Side-chain requirements for a minibinder against a DUF7426 family protein

A largely helical site on the DUF7426 family protein of Brachybacterium massiliense posed a problem of mixed chemistry. Its aliphatic and aromatic side chains lay among polar and charged groups, so a binder had to cover nonpolar surface without stranding groups that would otherwise hydrogen-bond to water.

Target sequence: MKDLSAFAADTLDINLGRGRKVSIDPPSAADGAKLAALVTLGAAVATNDVNDGVNAIAQNLLKDLDTEGLHRLAVGDAYDTMLEQGWPGKDVETVCTYATYYWTFGEDTADQILESREKGPRGKLRRRGRN

Starting minibinder, 84 residues: SQEERNERRAKIIKRLVKFLMNVAKGLGDKKVYDFLERLLNKLENSPPEDFEEVFEEFAEEGEKLNSAIVAFLFLFFEPVMVNV

Predicted complex (target, then binder):
């Protein structure tokens, strides 16, 4: 048996504090392909490179998913862990969206997106309410 | 300029909403189509710098639809605001 463990992808480990920790495995090959397709779809729209074919691909990709199904592409079984531990819905949403950005755009972009939430209208409101 | 950047972002975001309306139409999802139409109308009547607040205004209603189309829109909105 060939040992390739040194080359295995690392988990994404998230700590929100107050005992809320979760370890997220890299997406399966199938789920990762769907995430990549979503990014490709978004990029095609952003560059105005859309047609009936792109629309049909989007319909097929999105027709059998709900919000939970979309989030599970990025976090897999960690979704169930967070629900079983009774995490607030907002915290589950935060982890799922961060993981999505992490797997599709990388850590730097994922961090920047969360940081922009803190500096935008939503972040200013939250900071002011705590003071 | 920040004004030029805001206009590019607004153009991309409105294009994405229009595209996803066509996806919802193709799937026969009238509730999602109608939600996106109201969102688009609000965006068309708002300056580009207000688009974050518009998305925040529509976020709760959007979450209640439990739709991957809507979830994808809100997920992709944030990278546009950061990277564009």
């Amino acid at each position: 048996m060939k040992d390739l463990s040194a080359f295995a992808a690392d988990t994404l480990d998230i700590n929100l504090g107050r005992g809320r920790k979760v370890s997220i495995d890299p997406p399966s090959a199938a789920d990762g392909a769907k995430l990549a397709a979503l990014v490709t779809l978004g990029a095609a729209v952003a560059t105005n490179d859309v047609n009936d074919g792109v629309n049909a691909i989007a319909q097929n990709l999105l027709k059998d998913l709900d919000t939970e199904g979309l989030h599970r592409l990025a976090v897999g079984d960690a979704y169930d862990t967070m629900l079983e531990q009774g995490w607030p819905g907002k915290d589950v949403e935060t982890v799922c969206t961060y993981a999505t950005y992490y797997w599709t755009f990388g850590e730097d972009t994922a961090d920047q997106i969360l940081e922009s939430r803190e500096k935008g209208p939503r972040g200013k409101l939250r900071r002011r309410g705590r003071n | 300029s920040q004004e030029e950047r805001n206009e590019r972002r607004a153009k991309i975001i409105k294009r994405l909403v229009k595209f996803l309306m066509n996806v919802a139409k193709g799937l026969g999802d009238k509730k999602v189509y109608d939600f996106l139409e109201r969102l688009l109308n609000k965006l068309e009547n708002s300056p580009p710098e207000d688009f974050e607040e518009v998305f925040e205004e529509f976020a709760e209603e959007g979450e209640k639809l439990n739709s991957a189309i809507v979830a994808f829109l809100f997920l992709f909105f944030e990278p546009v605001m950061v990277n564009v």

All structures and binding outcomes were predicted by computer from a model's assessment of the interface, and none was measured. Each mutant was made from the working design, meaning the best so far, and replaced it only by ranking better. Substitutions always refer to the binder.

1. A71S with E78S ranked far worse than the starting design. The mutant could not be placed reliably on the target. In helix 4, E78 had lain against target Y101 and I113 and paired with target R117, whereas A71 had made little contact. Losing the glutamate was the likelier cause, although it was not tested alone.

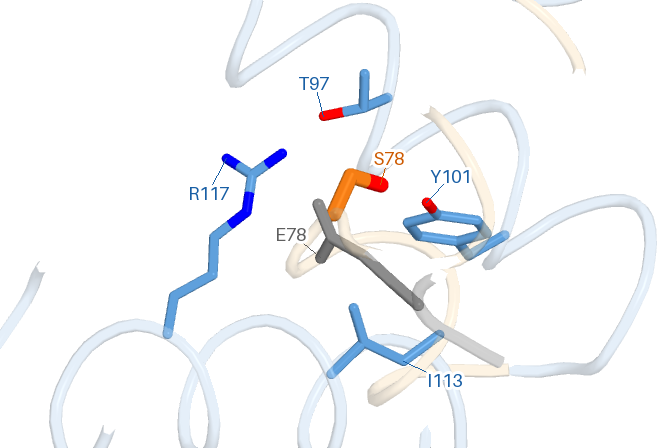
E78S overlaid on the earlier pose, with the old side chain gray, the new one orange and target Y101, I113 and R117 blue. Throughout, dashed lines are the polar contacts of just the one model drawn; the text follows the consensus of the predictions, so the two can differ.

2. N22S with F72Y increased predicted affinity, and both were carried forward. In helix 1, S22 hydrogen-bonded to target N55, which the asparagine had only grazed. In helix 4, Y72 kept the ring contact with target L38 and added hydrogen bonds to the target backbone at L38 and G42. Either hydroxyl may have helped by satisfying polar groups at the interface.

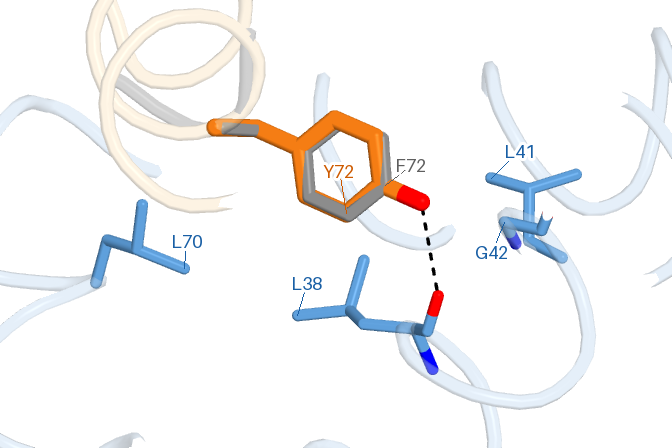
F72Y beside target L38, L41 and G42.

3. E63H, A71L, L75Y and V82Y together ranked worse. Binder L71 reached target L70 and H71, and Y75 hydrogen-bonded to that histidine. However, position 82 traded target I113 for S116, and binder F76 left target F105, perhaps because the added rings fitted poorly along helix 4. Position 63 made no lasting contact in either form.

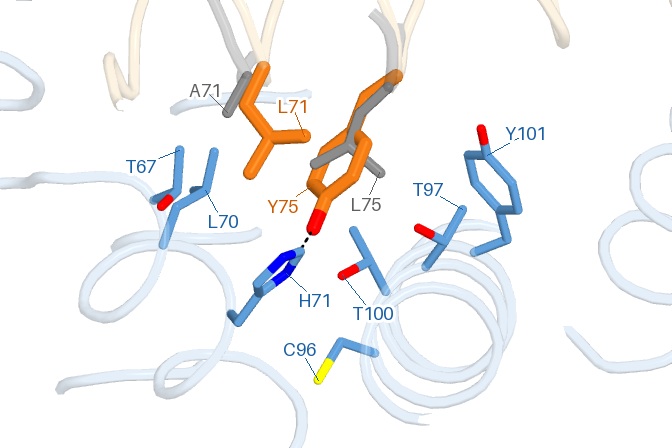
L75Y and A71L near target L70, H71, T97 and Y101.

4. R15E, F19G, A68L and F74Y sharply decreased predicted affinity. No dependable binding geometry emerged. Previously, R15 had hydrogen-bonded to the target backbone at V45 and A46, F19 had covered target L41, V45, V50, V54, N55 and A58, and A68 had sat against target L65 and D66. F74 had been peripheral. Stripping helix 1 or crowding position 68 could each have contributed.

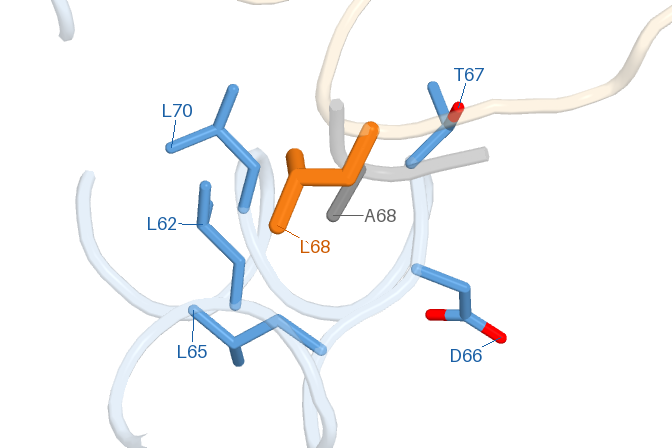
A68L beside target L65, D66 and L70.

5. F19A with E63Q was predicted to be very harmful. Alanine only brushed the mostly nonpolar patch that the phenyl ring had covered, and binder R15 no longer rested against target V45. Since Q63 scarcely met the target, the vacated patch was the probable cause.

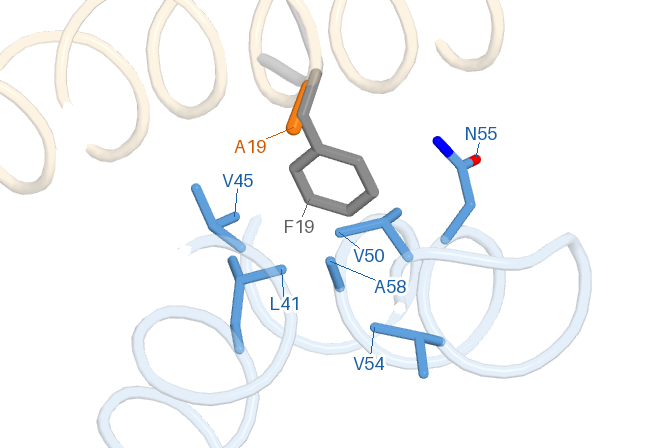
F19A among target V45, V50 and N55.

6. F19E with E56R left the ranking essentially unchanged, and neither was kept. E19 still touched target V45 and V50 and hydrogen-bonded to target N55, which may have compensated for the missing ring. In helix 3, position 56 exchanged a salt bridge with target R122 for contact with target K124.

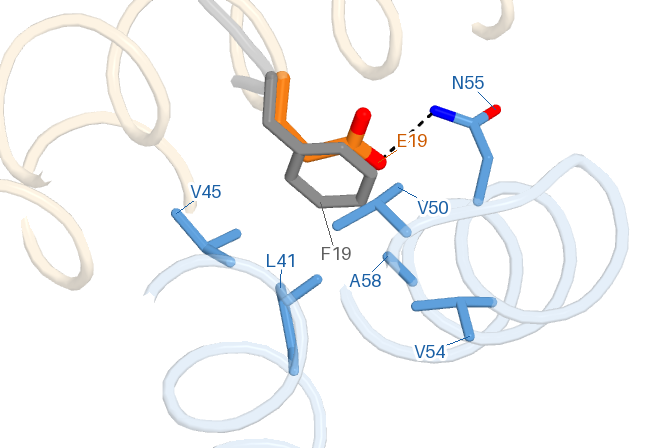
F19E facing target V45, V50 and N55.

7. Predicted affinity decreased with F19N, L27K, F76N and V82W. N19 retained only V45 of its target patch, and N76 gave up target V39 and F105. K27 bonded to the target backbone at K63, while position 82 shifted from target I113 to S116. Replacing aromatic rings with short amides plausibly left nonpolar surface uncovered.

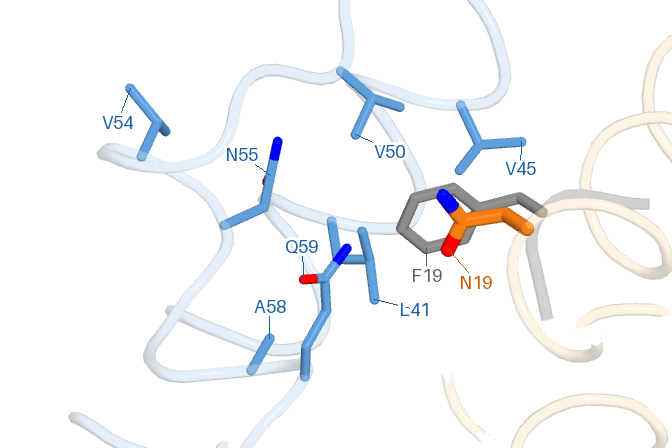
F19N near target L41, V45 and N55.

8. E56D, S67N, A71L and N83L ranked better, giving a new working design. D56 preserved the salt bridge to target R122. L71 extended beyond target T67 to L70 and H71, and L83 settled against target F105 and T109, where asparagine had hardly reached. Position 67 lost its backbone hydrogen bond to target T67, but binder A68 gained one to target L65. Wider nonpolar coverage by the leucines was a reasonable, though unisolated, explanation.

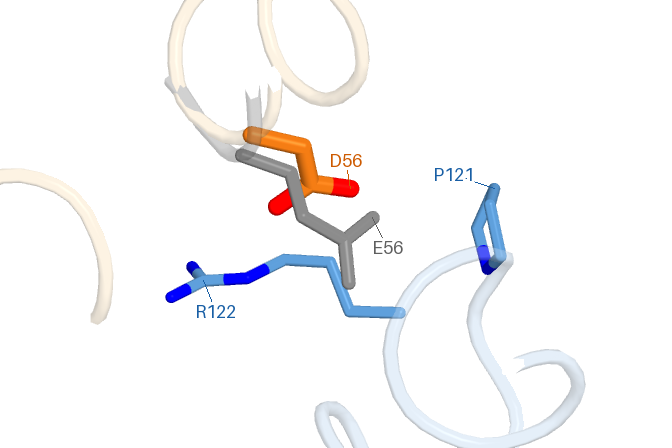
E56D beside target P121 and R122.

9. N66G with P79A was predicted to be harmless, but was not adopted. G66, in the loop before helix 4, still hydrogen-bonded to target T67 through the backbone. A79 largely withdrew from target Y101, F105 and I113, while binder L75 moved against that tyrosine, suggesting that the proline's contacts were dispensable.

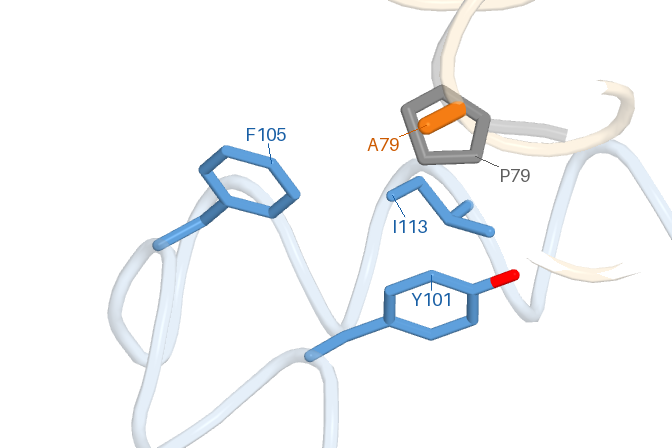
P79A facing target Y101, F105 and I113.

10. F19L with S22N ranked about the same, so the working design stood. Leucine touched target L41 and N55, a smaller area than the ring had covered, and N22 lost the serine's hydrogen bond to target N55. New contacts from binder R15 to target N48 and binder Y72 to target L41 may have offset these losses.

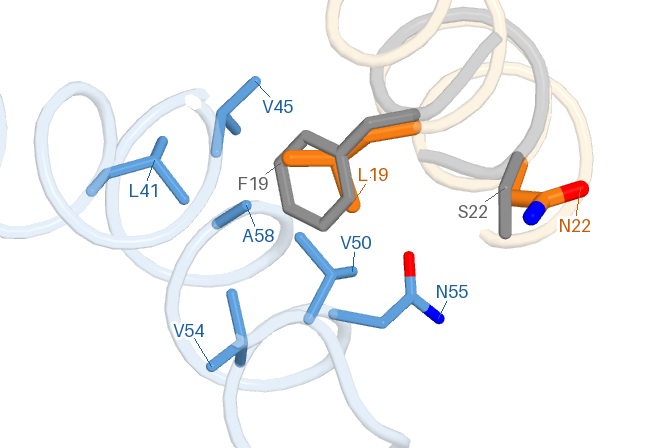
F19L and S22N near target L41, V45 and N55.

11. F19Y with V82I decreased predicted affinity. Y19 hydrogen-bonded to target N55, but binder S22 lost its own bond there, and binder V23 and L27 parted from target A58 and Q59, respectively. I82 kept the valine's partners, so the tyrosine hydroxyl may have unsettled helix 1.

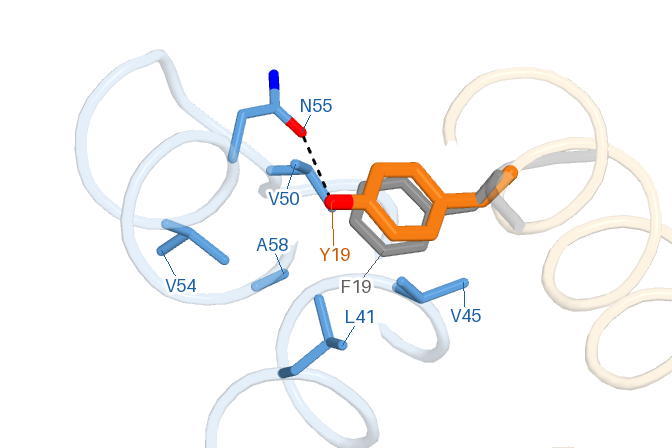
F19Y among target V50, N55 and A58.

12. V23L with L71M was predicted to be harmful. M71 met the same target residues as leucine had. L23 additionally reached target L62, but binder F19 lost target V54 and N55, and binder S22 lost its hydrogen bond. Extra bulk at position 23 possibly pushed its neighbours away from the target.

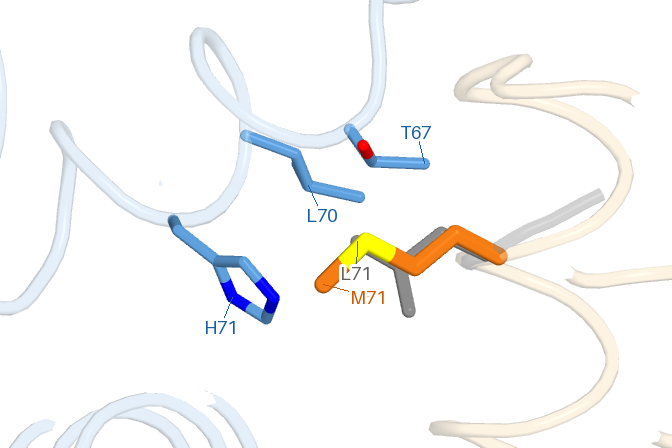
L71M against target T67, L70 and H71.

13. L16A with P79A increased predicted affinity, and both entered the working design. A16 nearly lost touch with target V45, as did A79 with target Y101, F105 and I113. Elsewhere, binder R15 hydrogen-bonded to target N48, binder E52 met target P121, and binder Y72 met target L41. Smaller side chains may have let the helices settle differently, but the local contacts did not explain the gain, and P79A had brought none in mutant 9.

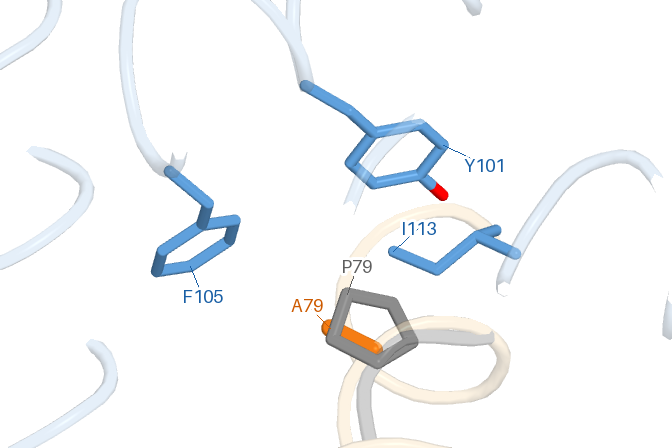
P79A beside target Y101, F105 and I113.

14. E52R, N66M, L71Y and L75T ranked worse. R52 left target P121, and M66 kept only a backbone bond to target T67. Y71 hydrogen-bonded to target T97, which the shorter T75 no longer covered. Binder A68 also lost its bond to target L65, so the cost may have been spread over several sites.

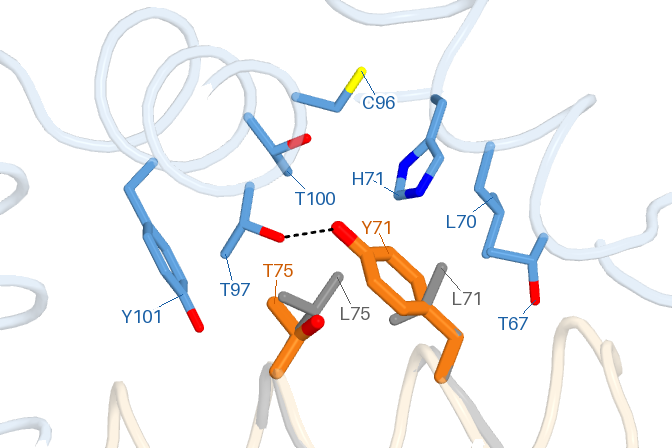
L71Y and L75T near target H71, T97 and Y101.

15. Predicted affinity decreased steeply with L27A, A68N, L71R and V82H. N68, R71 and H82 all formed hydrogen bonds, to target D66, to target T67 and H71, and to target Q112, respectively. Yet position 68 surrendered its fit against target L65 and L70, and A27 lost target Q59. The new bonds apparently did not repay the lost packing and the cost of desolvating polar groups.

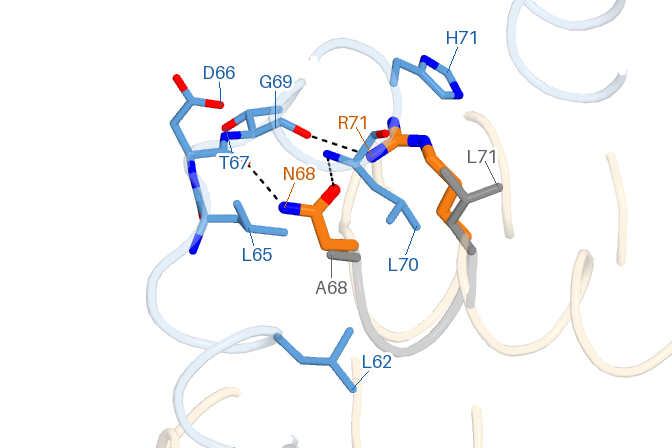
A68N and L71R beside target L65, D66, L70 and H71.

16. N66D with Y72F made no appreciable difference to predicted affinity and was set aside. Binder D66 maintained the hydrogen bonds to target T67, despite the like charge of target D66 nearby. F72 lost the bonds to the target backbone but still lay against target L38 and L41, suggesting that the ring mattered more than its hydroxyl.

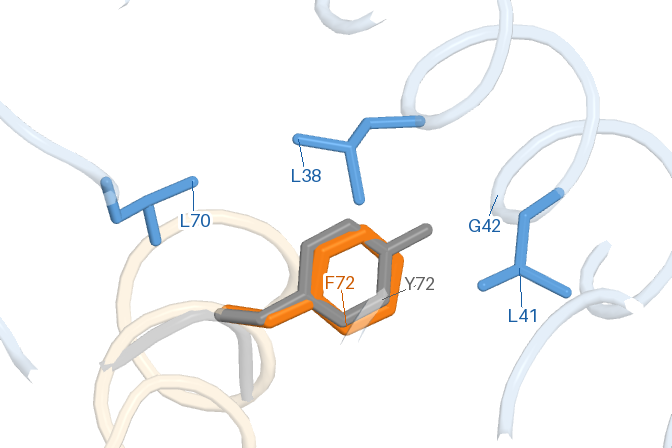
Y72F facing target L38, L41 and G42.

17. R15S with A68F ranked worse. Serine kept none of the arginine's contacts with target V45, A46 and N48, presumably being too short. F68 spread onto target L38 and L62, but lost the backbone bond to target L65, while binder L71 separated from target H71. Either substitution could have been responsible.

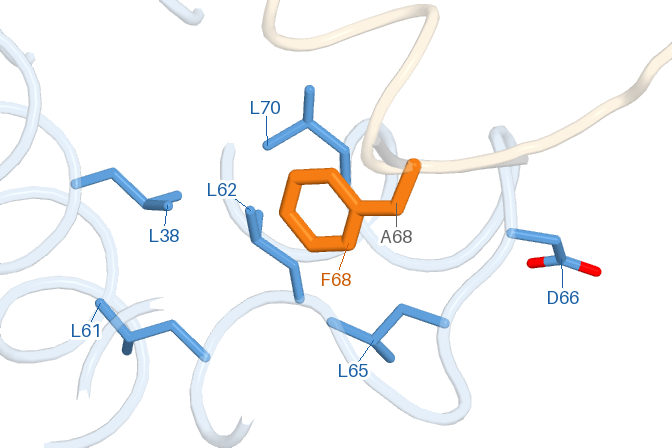
A68F among target L38, L62, L65 and L70.

18. V23L with L75N was predicted to be harmful. N75 hydrogen-bonded to target Y101 but abandoned target T97. As in mutant 12, L23 reached target L62 while binder F19 lost target V54 and binder S22 lost its bond to target N55. This recurrence supported the inference that leucine was too large here.

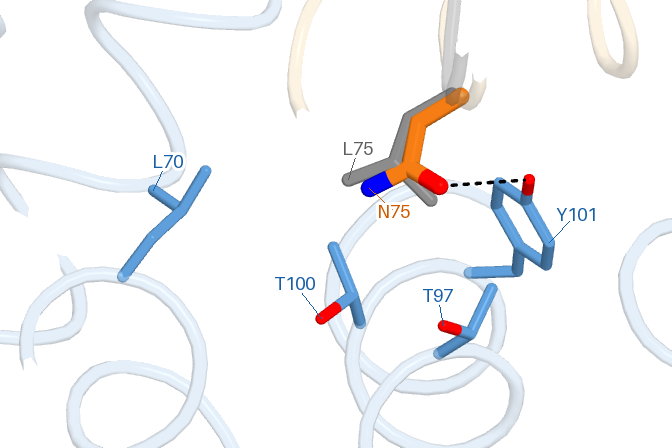
L75N near target T97 and Y101.

19. I12V, R15P, Y72P and E78D ranked far worse. V12 still touched target A46, and D78 formed a salt bridge with target R117. P15, however, lost all the arginine's contacts, and P72 left target L38, L41 and G42 for L70. Proline lacks a backbone hydrogen-bond donor and probably also distorted helices 1 and 4.

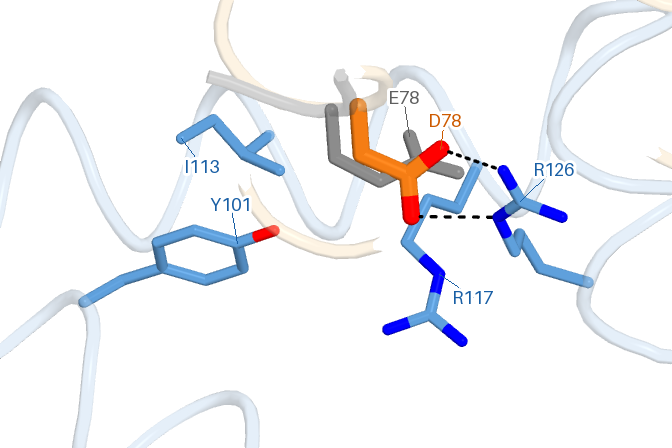
E78D beside target Y101, I113 and R117.

The best design overall was mutant 13, which ranked far better than the start and had a confidently predicted interface. It carried L16A, N22S, E56D, S67N, A71L, F72Y, P79A and N83L.

Final sequence: SQEERNERRAKIIKRAVKFLMSVAKGLGDKKVYDFLERLLNKLENSPPEDFEEVFDEFAEEGEKLNNAIVLYLFLFFEAVMVLV

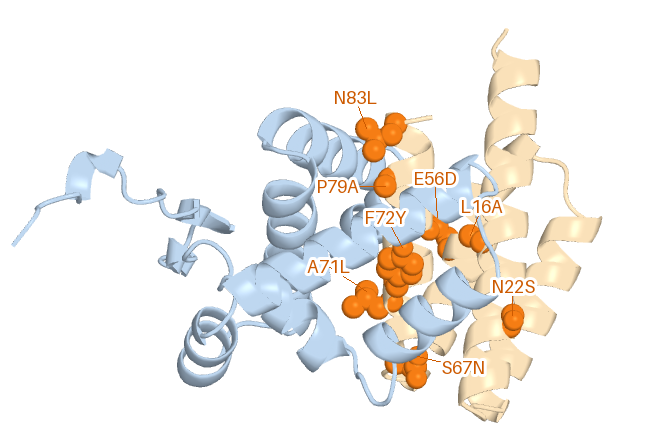
The final complex, with the target pale blue, the binder pale orange and side chains that differ from the start as orange spheres.

The predictions favored an interface carried by binder helices 1 and 4, although every preference was inferred from combined substitutions. On helix 1, they favored arginine at 15 to reach the target backbone at V45 and A46, phenylalanine at 19 over the patch around target V50, and compact valine at 23. Leucine and glutamate were tolerated at 19 in the combinations tried, and serine at 22 supplied a hydrogen bond that appeared optional.

On helix 4, they favored alanine at 68 beside the target loop, an aromatic ring at 72, phenylalanine at 76, and aliphatic side chains at 71, 75, 82 and 83. Acidic residues at binder 56 and 78 faced target R122 and R117, while alanine sufficed at binder 16 and 79. The predictions disfavored combinations that put glycine, alanine, asparagine or tyrosine at 19, enlarged 23 or 68, made 75 polar, or placed proline at 15 and 72.